Designing a nanobody against a HicA-family toxin

The binder covers a patch of a bacterial HicA-family addiction module toxin, where stretches of helix meet neighbouring loops and the end of a strand. Every structure and binding outcome here comes from calculation, not from experiment.

Target sequence: MSQRLPALNAREVERALAALGFEFHHQEGSHAVYKRAMDGKRIVVAKHGARSIPRGTLRAIIRQTGAPVEEFIANAR

Starting nanobody (VHH): QVQLVESGGGLVQPGRSLRLSCAASGYTGIISLMAWYRQAPGKQRELVASILSAGNASYADSVKGRFTISRDNGKNTVYLQMNSLKPEDTAVYYCNVPATSYWGQGTQVTVSS

Computed backbone of the complex, before any changes:
Amino acid sequence: MSQRLPALNAREVERALAALGFEFHHQEGSHAVYKRAMDGKRIVVAKHGARSIPRGTLRAIIRQTGAPVEEFIANAR
Amino acid sequence: QVQLVESGGGLVQPGRSLRLSCAASGYTGIISLMAWYRQAPGKQRELVASILSAGNASYADSVKGRFTISRDNGKNTVYLQMNSLKPEDTAVYYCNVPATSYWGQGTQVTVSS
């Protein structure tokens, strides 16, 4: 069963990414690129102020990390 | 408030094995990534191995096939099984939660004939 996703902003997503081993690599305009050395995964986060990240985008980010949804959310808070 | 305590270091002959442990306390929630680093005299600290809560592990090339990282999520404890030890593995080994500034005090591993 899928879990309902909360609203998360870019700062919260970046906190979870850091906890999962992703490090900021570089900025491309309004997009921040994160990389994880252990498996070479790359995640891009679009930053448009403090707005919540669209839930479809958030779901894709979480899937790319390979982490359980609950673990990602716990790290974001 | 997070505390990391390493143990299991010692003096061993080349070709022998050691198992390091690191217990994390004071942490609330899930520790997603845990890692072992080492620092030899006169060198910079280097990543040795890391492991995610799901068990996915990564290793420095110099230790692949000889070292195995594992963890017990119920105890927030990470382990490093070090087989076929070489003099080049001599270092202080540190446990770290990479998303934080928390480090243990380290445990000395010396491999010498």

Residues are numbered sequentially along each chain, not by an antibody scheme. All mutations are in the binder, and CDR1, CDR2 and CDR3 are its recognition loops. Each round is made from and compared with the reference, the best design so far, which at first is the starting nanobody.

1. Problem: What does S32Y, in CDR1, do to the complex? Solution: It is predicted to destabilize it severely. Ser32 rests against target Leu20 and hydrogen-bonds to target Glu71 and Asn75, whereas the tyrosine variant has no reliable binding pose. The ring is probably too large for this spot. The reference stands.

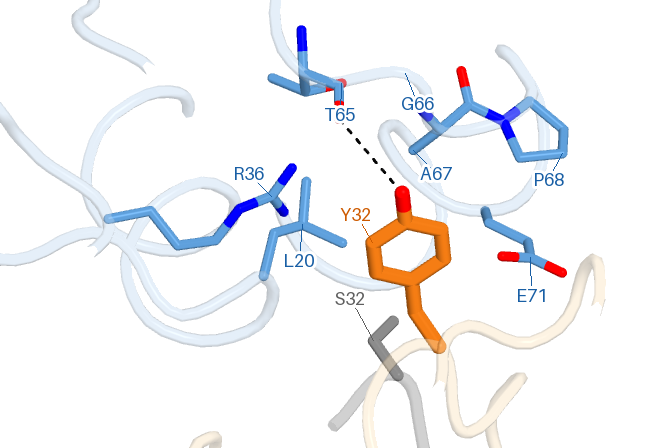
S32Y near target Leu20, Pro68 and Glu71, with the old side chain gray, the new one orange and target residues blue. These views use one predicted model apiece and draw its polar contacts as dashes; the discussion ignores those that don't recur across predictions.

2. Problem: How does the CDR3 mutation A99Y fare? Solution: Computed binding goes down sharply. Ala99 meets target Ala19, methyl against methyl, and with tyrosine the model cannot place the binder with confidence. Such a close approach may leave little room for an aromatic ring, and alanine stays.

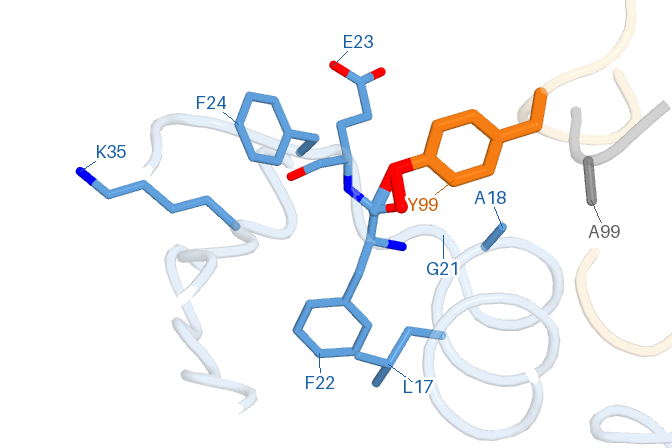
A99Y with target Ala18, Gly21, Phe22 and Phe24.

3. Problem: I30M exchanges one hydrophobic CDR1 residue for another. What follows? Solution: The modelled interface deteriorates greatly. Ile30 lies against target Glu71, while the methionine variant's position is uncertain. A rigid, branched side chain may support the loop better than a flexible one, though this contact hardly explains so large an effect. Isoleucine is kept.

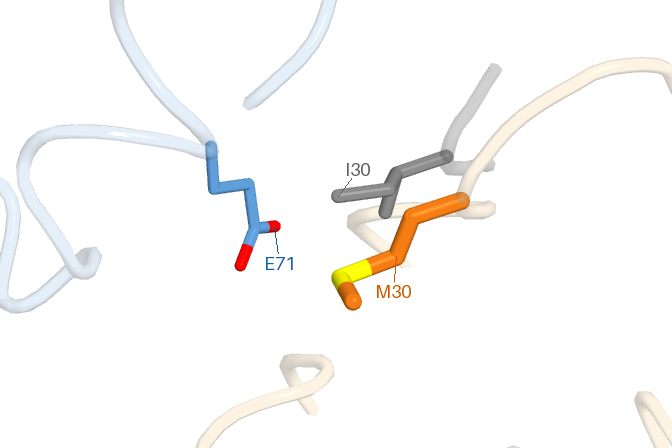
I30M beside target Glu71.

4. Problem: What happens when S53D puts a negative charge in CDR2? Solution: Computed binding goes far down. The Ser53 hydroxyl hydrogen-bonds to target Glu71, and no dependable pose emerges with aspartate. A carboxylate normally cannot donate that bond and would repel the glutamate, which likely accounts for the loss. Serine remains.

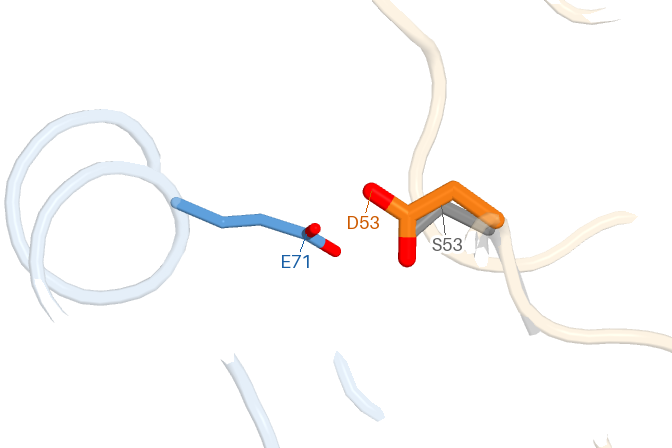
S53D near target Glu71, with the variant laid onto the earlier design's pose.

5. Problem: How do I30L in CDR1 and A57T and S58Y in CDR2 perform together? Solution: The trio is predicted to destabilize the complex. In the reference, Ile30 contacts target Glu71, Ser58 sits against target Met38, and Ala57 grazes that methionine. The variant cannot be placed reliably. Added bulk near Met38 or the altered branching at position 30 could be responsible, and none of the mutations is kept.

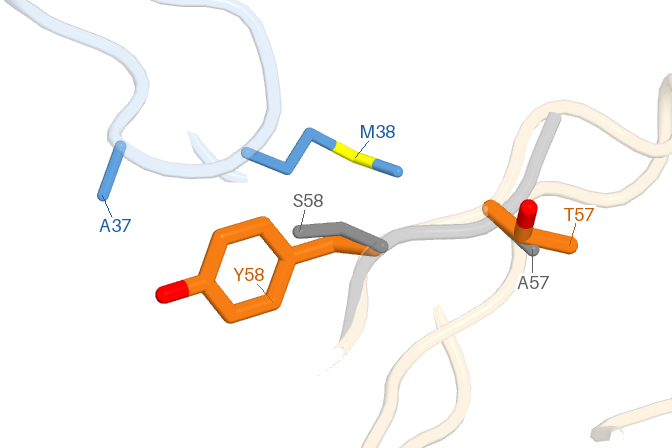
S58Y and A57T near target Ala37 and Met38, with the variant laid onto the earlier design's pose.

6. Problem: What is the effect of L33M in CDR1 with S58G in CDR2? Solution: The modelled interface improves. Leu33 only brushes target Ala19, Leu20, Gly21 and Met38, but Met33 settles against Leu20 and Gly21. Gly58 keeps just a faint contact with Met38, and binder Ser32 now also leans on target Glu71. Methionine's reach may fill the surface better, or glycine may ease crowding; their contributions are not separated. This becomes the reference.

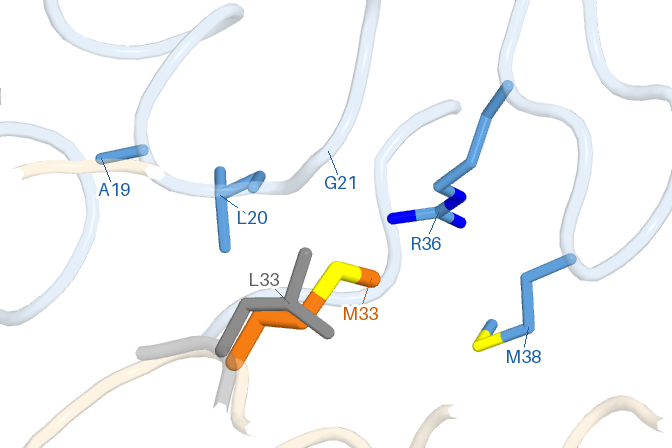
L33M among target Ala19, Leu20, Gly21 and Met38.

7. Problem: Where do M33A and G58A, putting alanine at both of those positions, lead? Solution: Computed binding goes down steeply, and the pose becomes uncertain. Alanine is too short to be likely to reproduce Met33's contact with target Leu20 and Gly21, while position 58 gains a methyl near target Met38. Either could hurt, so Met33 and Gly58 stay.

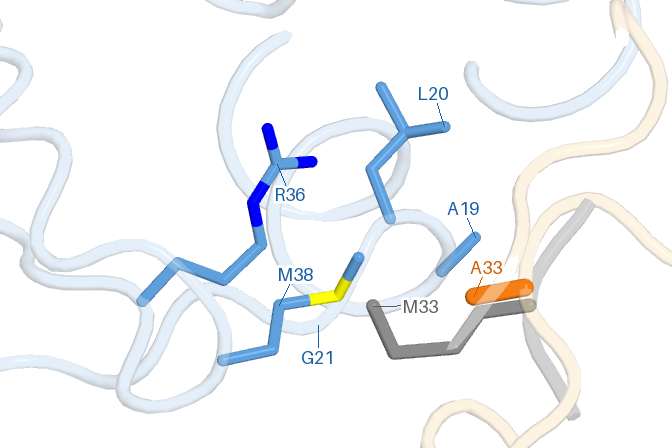
M33A among target Ala19, Leu20, Gly21 and Met38.

8. Problem: What do S50T and I51L do in CDR2? Solution: They are predicted to destabilize the complex greatly. Ser50 lies against target Met38 and Ile51 skims it, but the variant finds no convincing placement. Threonine's extra methyl may crowd the methionine, or leucine may alter the loop's base. The reference is unchanged.

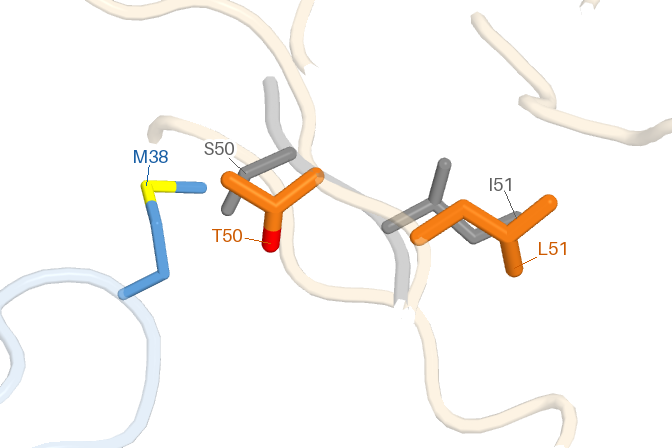
S50T and I51L beside target Met38.

9. Problem: How does the design respond to T100G in CDR3? Solution: Computed binding goes up. Neither threonine nor glycine makes a lasting contact with the target, so the effect seems indirect. Binder Pro98 comes to rest on target Ala19, while Ser32 loses its close fit against target Glu71 but keeps the hydrogen bond. Glycine's backbone freedom may let CDR3 settle closer to the helix. This is the new reference.

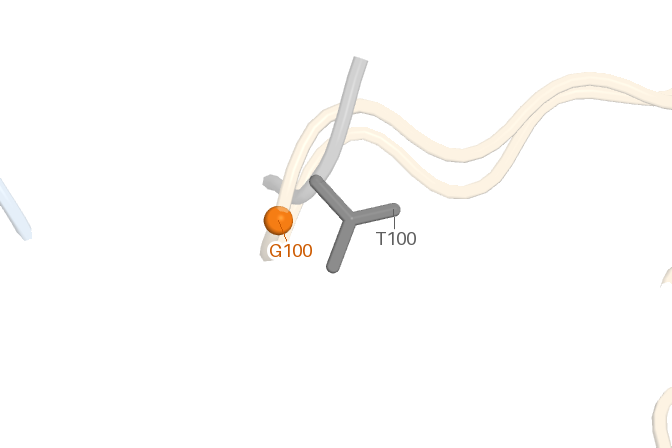
T100G, with no target residue close enough to be drawn.

10. Problem: What comes of pairing S32A in CDR1 with P98I in CDR3? Solution: The modelled interface deteriorates badly, leaving no trustworthy pose. Alanine lacks the hydroxyl that Ser32 offers target Glu71 and Asn75, and adds no bulk in exchange. Isoleucine replaces the rigid proline that meets target Ala19. The blame cannot be assigned to either alone, and both are dropped.

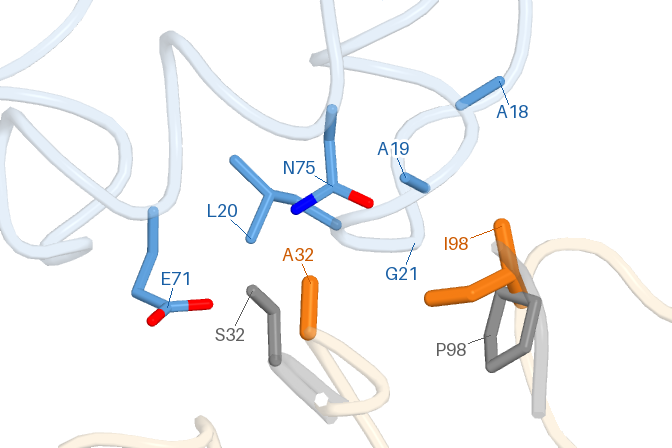
S32A and P98I near target Ala19, Leu20, Glu71 and Asn75.

11. Problem: S32T, A57T and A99S alter all three CDRs. What is the result? Solution: Computed binding goes down. Thr32 preserves the hydrogen bonds to target Glu71 and Asn75 and adds contact with Leu20. Ser99 stays on target Ala19 and bonds to Asn75, while Thr57, like alanine, only grazes target Met38. Binder Leu52 gains target Gly66, but binder Met33 loses target Gly21. These mostly added contacts do not explain the decline, and the reference holds.

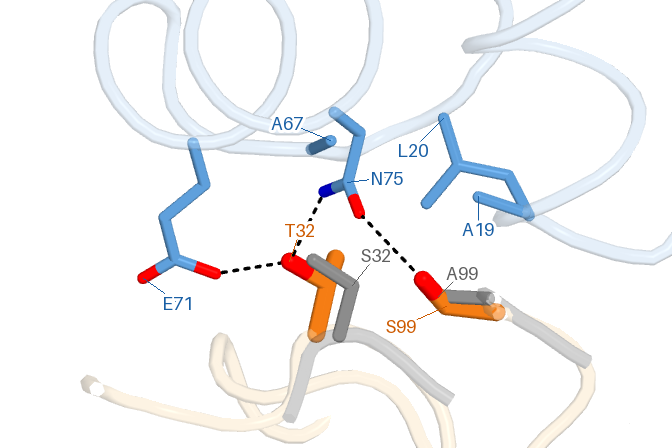
S32T and A99S with target Ala19, Leu20, Glu71 and Asn75.

12. Problem: What does P98A do by itself in CDR3? Solution: It is predicted to destabilize the complex. Alanine touches target Ala19 as proline does, and binder Ser32 even gains contact with target Leu20. Since the contacts offer no clear cause, one possibility is that proline's ring holds the loop in a useful shape. Pro98 is retained.

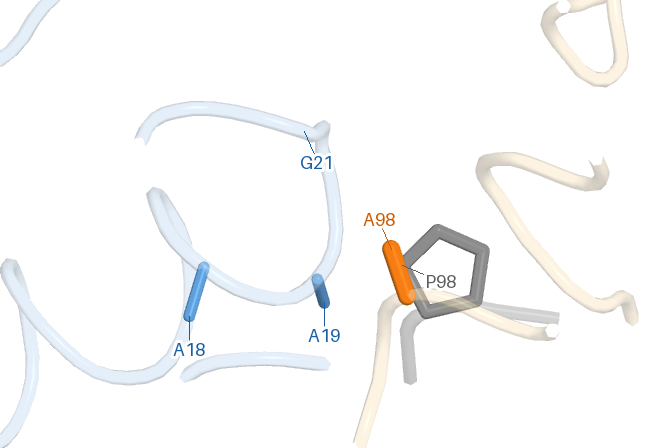
P98A beside target Ala18, Ala19 and Gly21.

13. Problem: How does a positive charge in CDR1, from Y27R, affect the design? Solution: The modelled interface deteriorates. Tyr27 lightly touches target Asn75, whereas arginine finds no steady partner, although binder Ser32 regains its fit against target Glu71. The charge forms no lasting salt bridge, and the aromatic ring may help shape CDR1. Tyrosine stays.

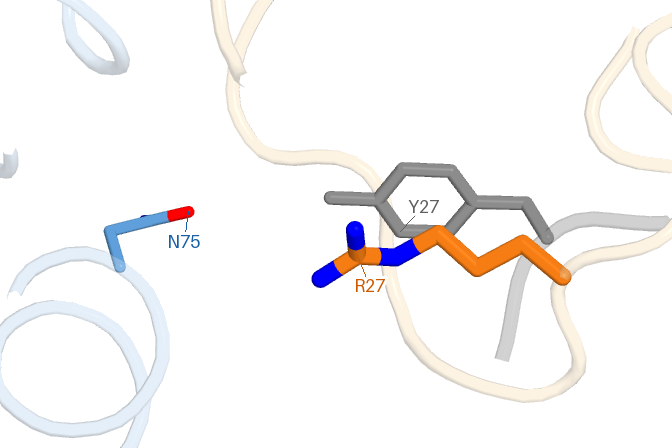
Y27R near target Asn75.

14. Problem: What happens with S32V in CDR1 plus N56L and Y59F in CDR2? Solution: Together they are predicted to stabilize the complex. Val32 gives up serine's hydrogen bonds to target Glu71 and Asn75 and nestles against Ala19, Leu20 and Glu71. Leu56 presses on target Met38, which asparagine only skims, while Phe59 remains as peripheral as tyrosine. Binder Leu47, in the framework, gains target Ala37 and Met38, and binder Leu52 shifts from Met38 to Gly66. Better nonpolar coverage plausibly outweighs the lost bonds, though no mutation is tested alone. All three enter the reference.

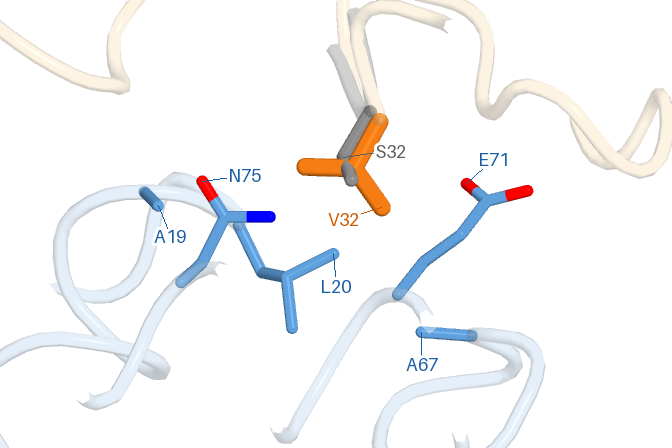
S32V among target Ala19, Leu20, Glu71 and Asn75.

15. Problem: What is the outcome of A54V in CDR2? Solution: Computed binding is essentially unchanged. Alanine and valine both rest on target Pro68, suggesting that there is room for the extra methyl groups but little for them to gain. The reference keeps alanine.

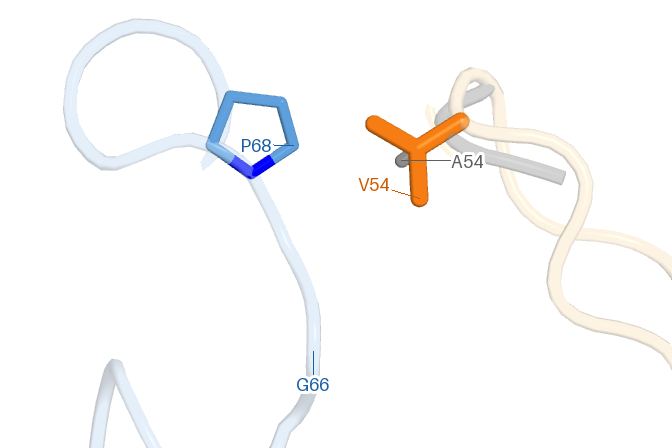
A54V near target Gly66 and Pro68.

16. Problem: How does L52D, in the same loop, fare? Solution: The modelled interface deteriorates drastically. Leu52 covers target Gly66, and the aspartate variant has no settled pose. Glycine exposes the backbone, which leucine can lie against; a carboxylate there would probably shed water without finding a good partner. Leucine remains.

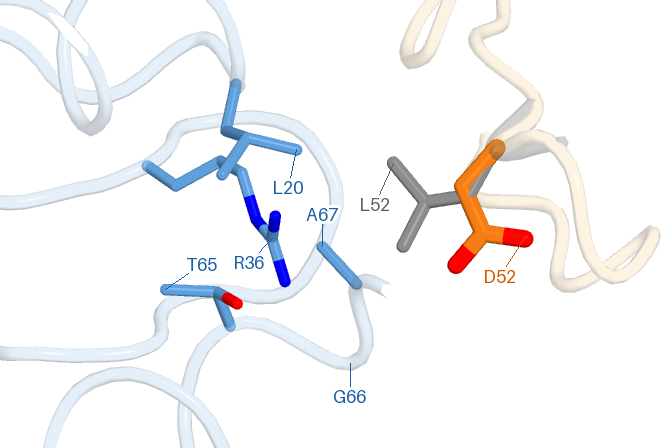
L52D near target Leu20, Arg36 and Gly66, with the variant laid onto the earlier design's pose.

17. Problem: What do S53Y and L56Y, both in CDR2, bring? Solution: Computed binding goes down heavily. Tyr53 only brushes target Glu71, forfeiting serine's hydrogen bond. Tyr56 keeps target Met38 and adds both contact and a hydrogen bond with Asp39, yet binder Met33 loses Met38 and binder Leu52 loses target Gly66. The rings may prop the surfaces apart, and neither is carried forward.

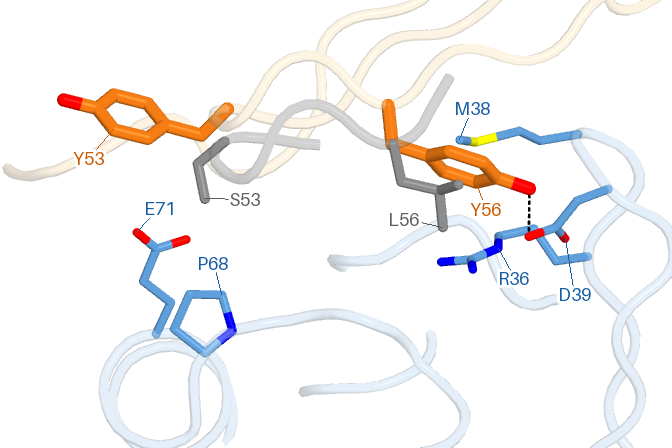
L56Y and S53Y with target Met38, Asp39, Pro68 and Glu71.

18. Problem: How do S53L and L56P in CDR2 combine with A99T in CDR3? Solution: They are predicted to destabilize the complex severely, and the binder's placement becomes doubtful. Leucine cannot make Ser53's hydrogen bond to target Glu71. Proline may distort the loop where Leu56 covers target Met38, and threonine adds bulk where Ala99 meets target Ala19. Any of these could contribute, and the reference stands.

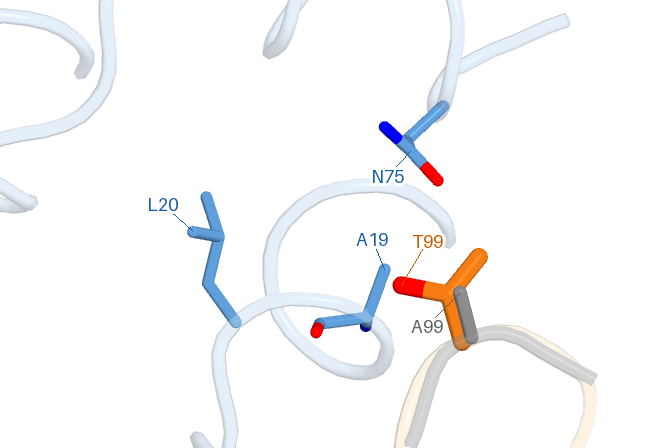
A99T near target Ala19, Leu20 and Asn75, with the variant laid onto the earlier design's pose.

The best design overall comes from round 14 and carries S32V, L33M, N56L, S58G, Y59F and T100G. Its computed binding is far better than the starting nanobody's, and its interface is modelled with confidence.

Final sequence: QVQLVESGGGLVQPGRSLRLSCAASGYTGIIVMMAWYRQAPGKQRELVASILSAGLAGFADSVKGRFTISRDNGKNTVYLQMNSLKPEDTAVYYCNVPAGSYWGQGTQVTVSS

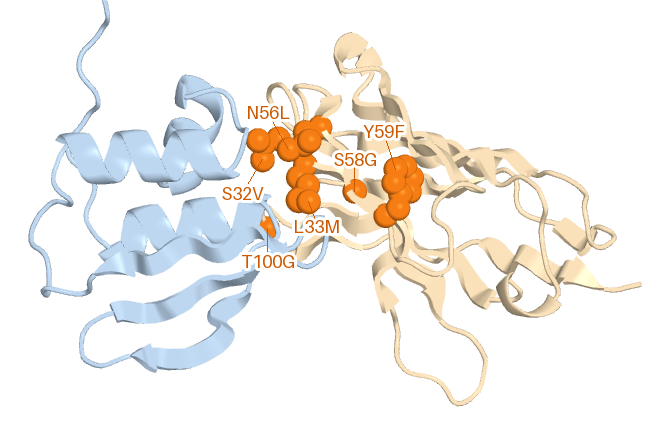
The whole final complex, with the target pale blue, the binder pale orange and side chains that differ from the start shown as orange spheres.

For this target, the predictions favor a close, largely nonpolar fit. Target Ala19 and Leu20 are covered by compact Val32, flexible Met33, rigid Pro98 and small Ala99 of the binder, with Gly100 apparently helping CDR3 settle. Target Met38 is surrounded by binder Met33, Leu47, Ser50 and Leu56, with glycine nearby at position 58. Target Gly66 takes hydrophobic Leu52, and target Pro68 accepts either alanine or valine at binder position 54. The main polar feature is the hydrogen bond from binder Ser53 to target Glu71: every variant replacing this small donor fares far worse in the models.

The predictions argue against tyrosine at binder positions 32 and 99, negative charge at 52 and 53, and the mutations I30M, Y27R and P98A. Evidence from combined mutations also cautions against shortening Met33 or enlarging positions 50, 53 and 58. Extra hydrogen bonds to target Asn75 or Asp39 do not rescue the variants that make them, so the predictions favor preserving the snug fit around Ala19, Leu20 and Met38 while keeping serine opposite Glu71.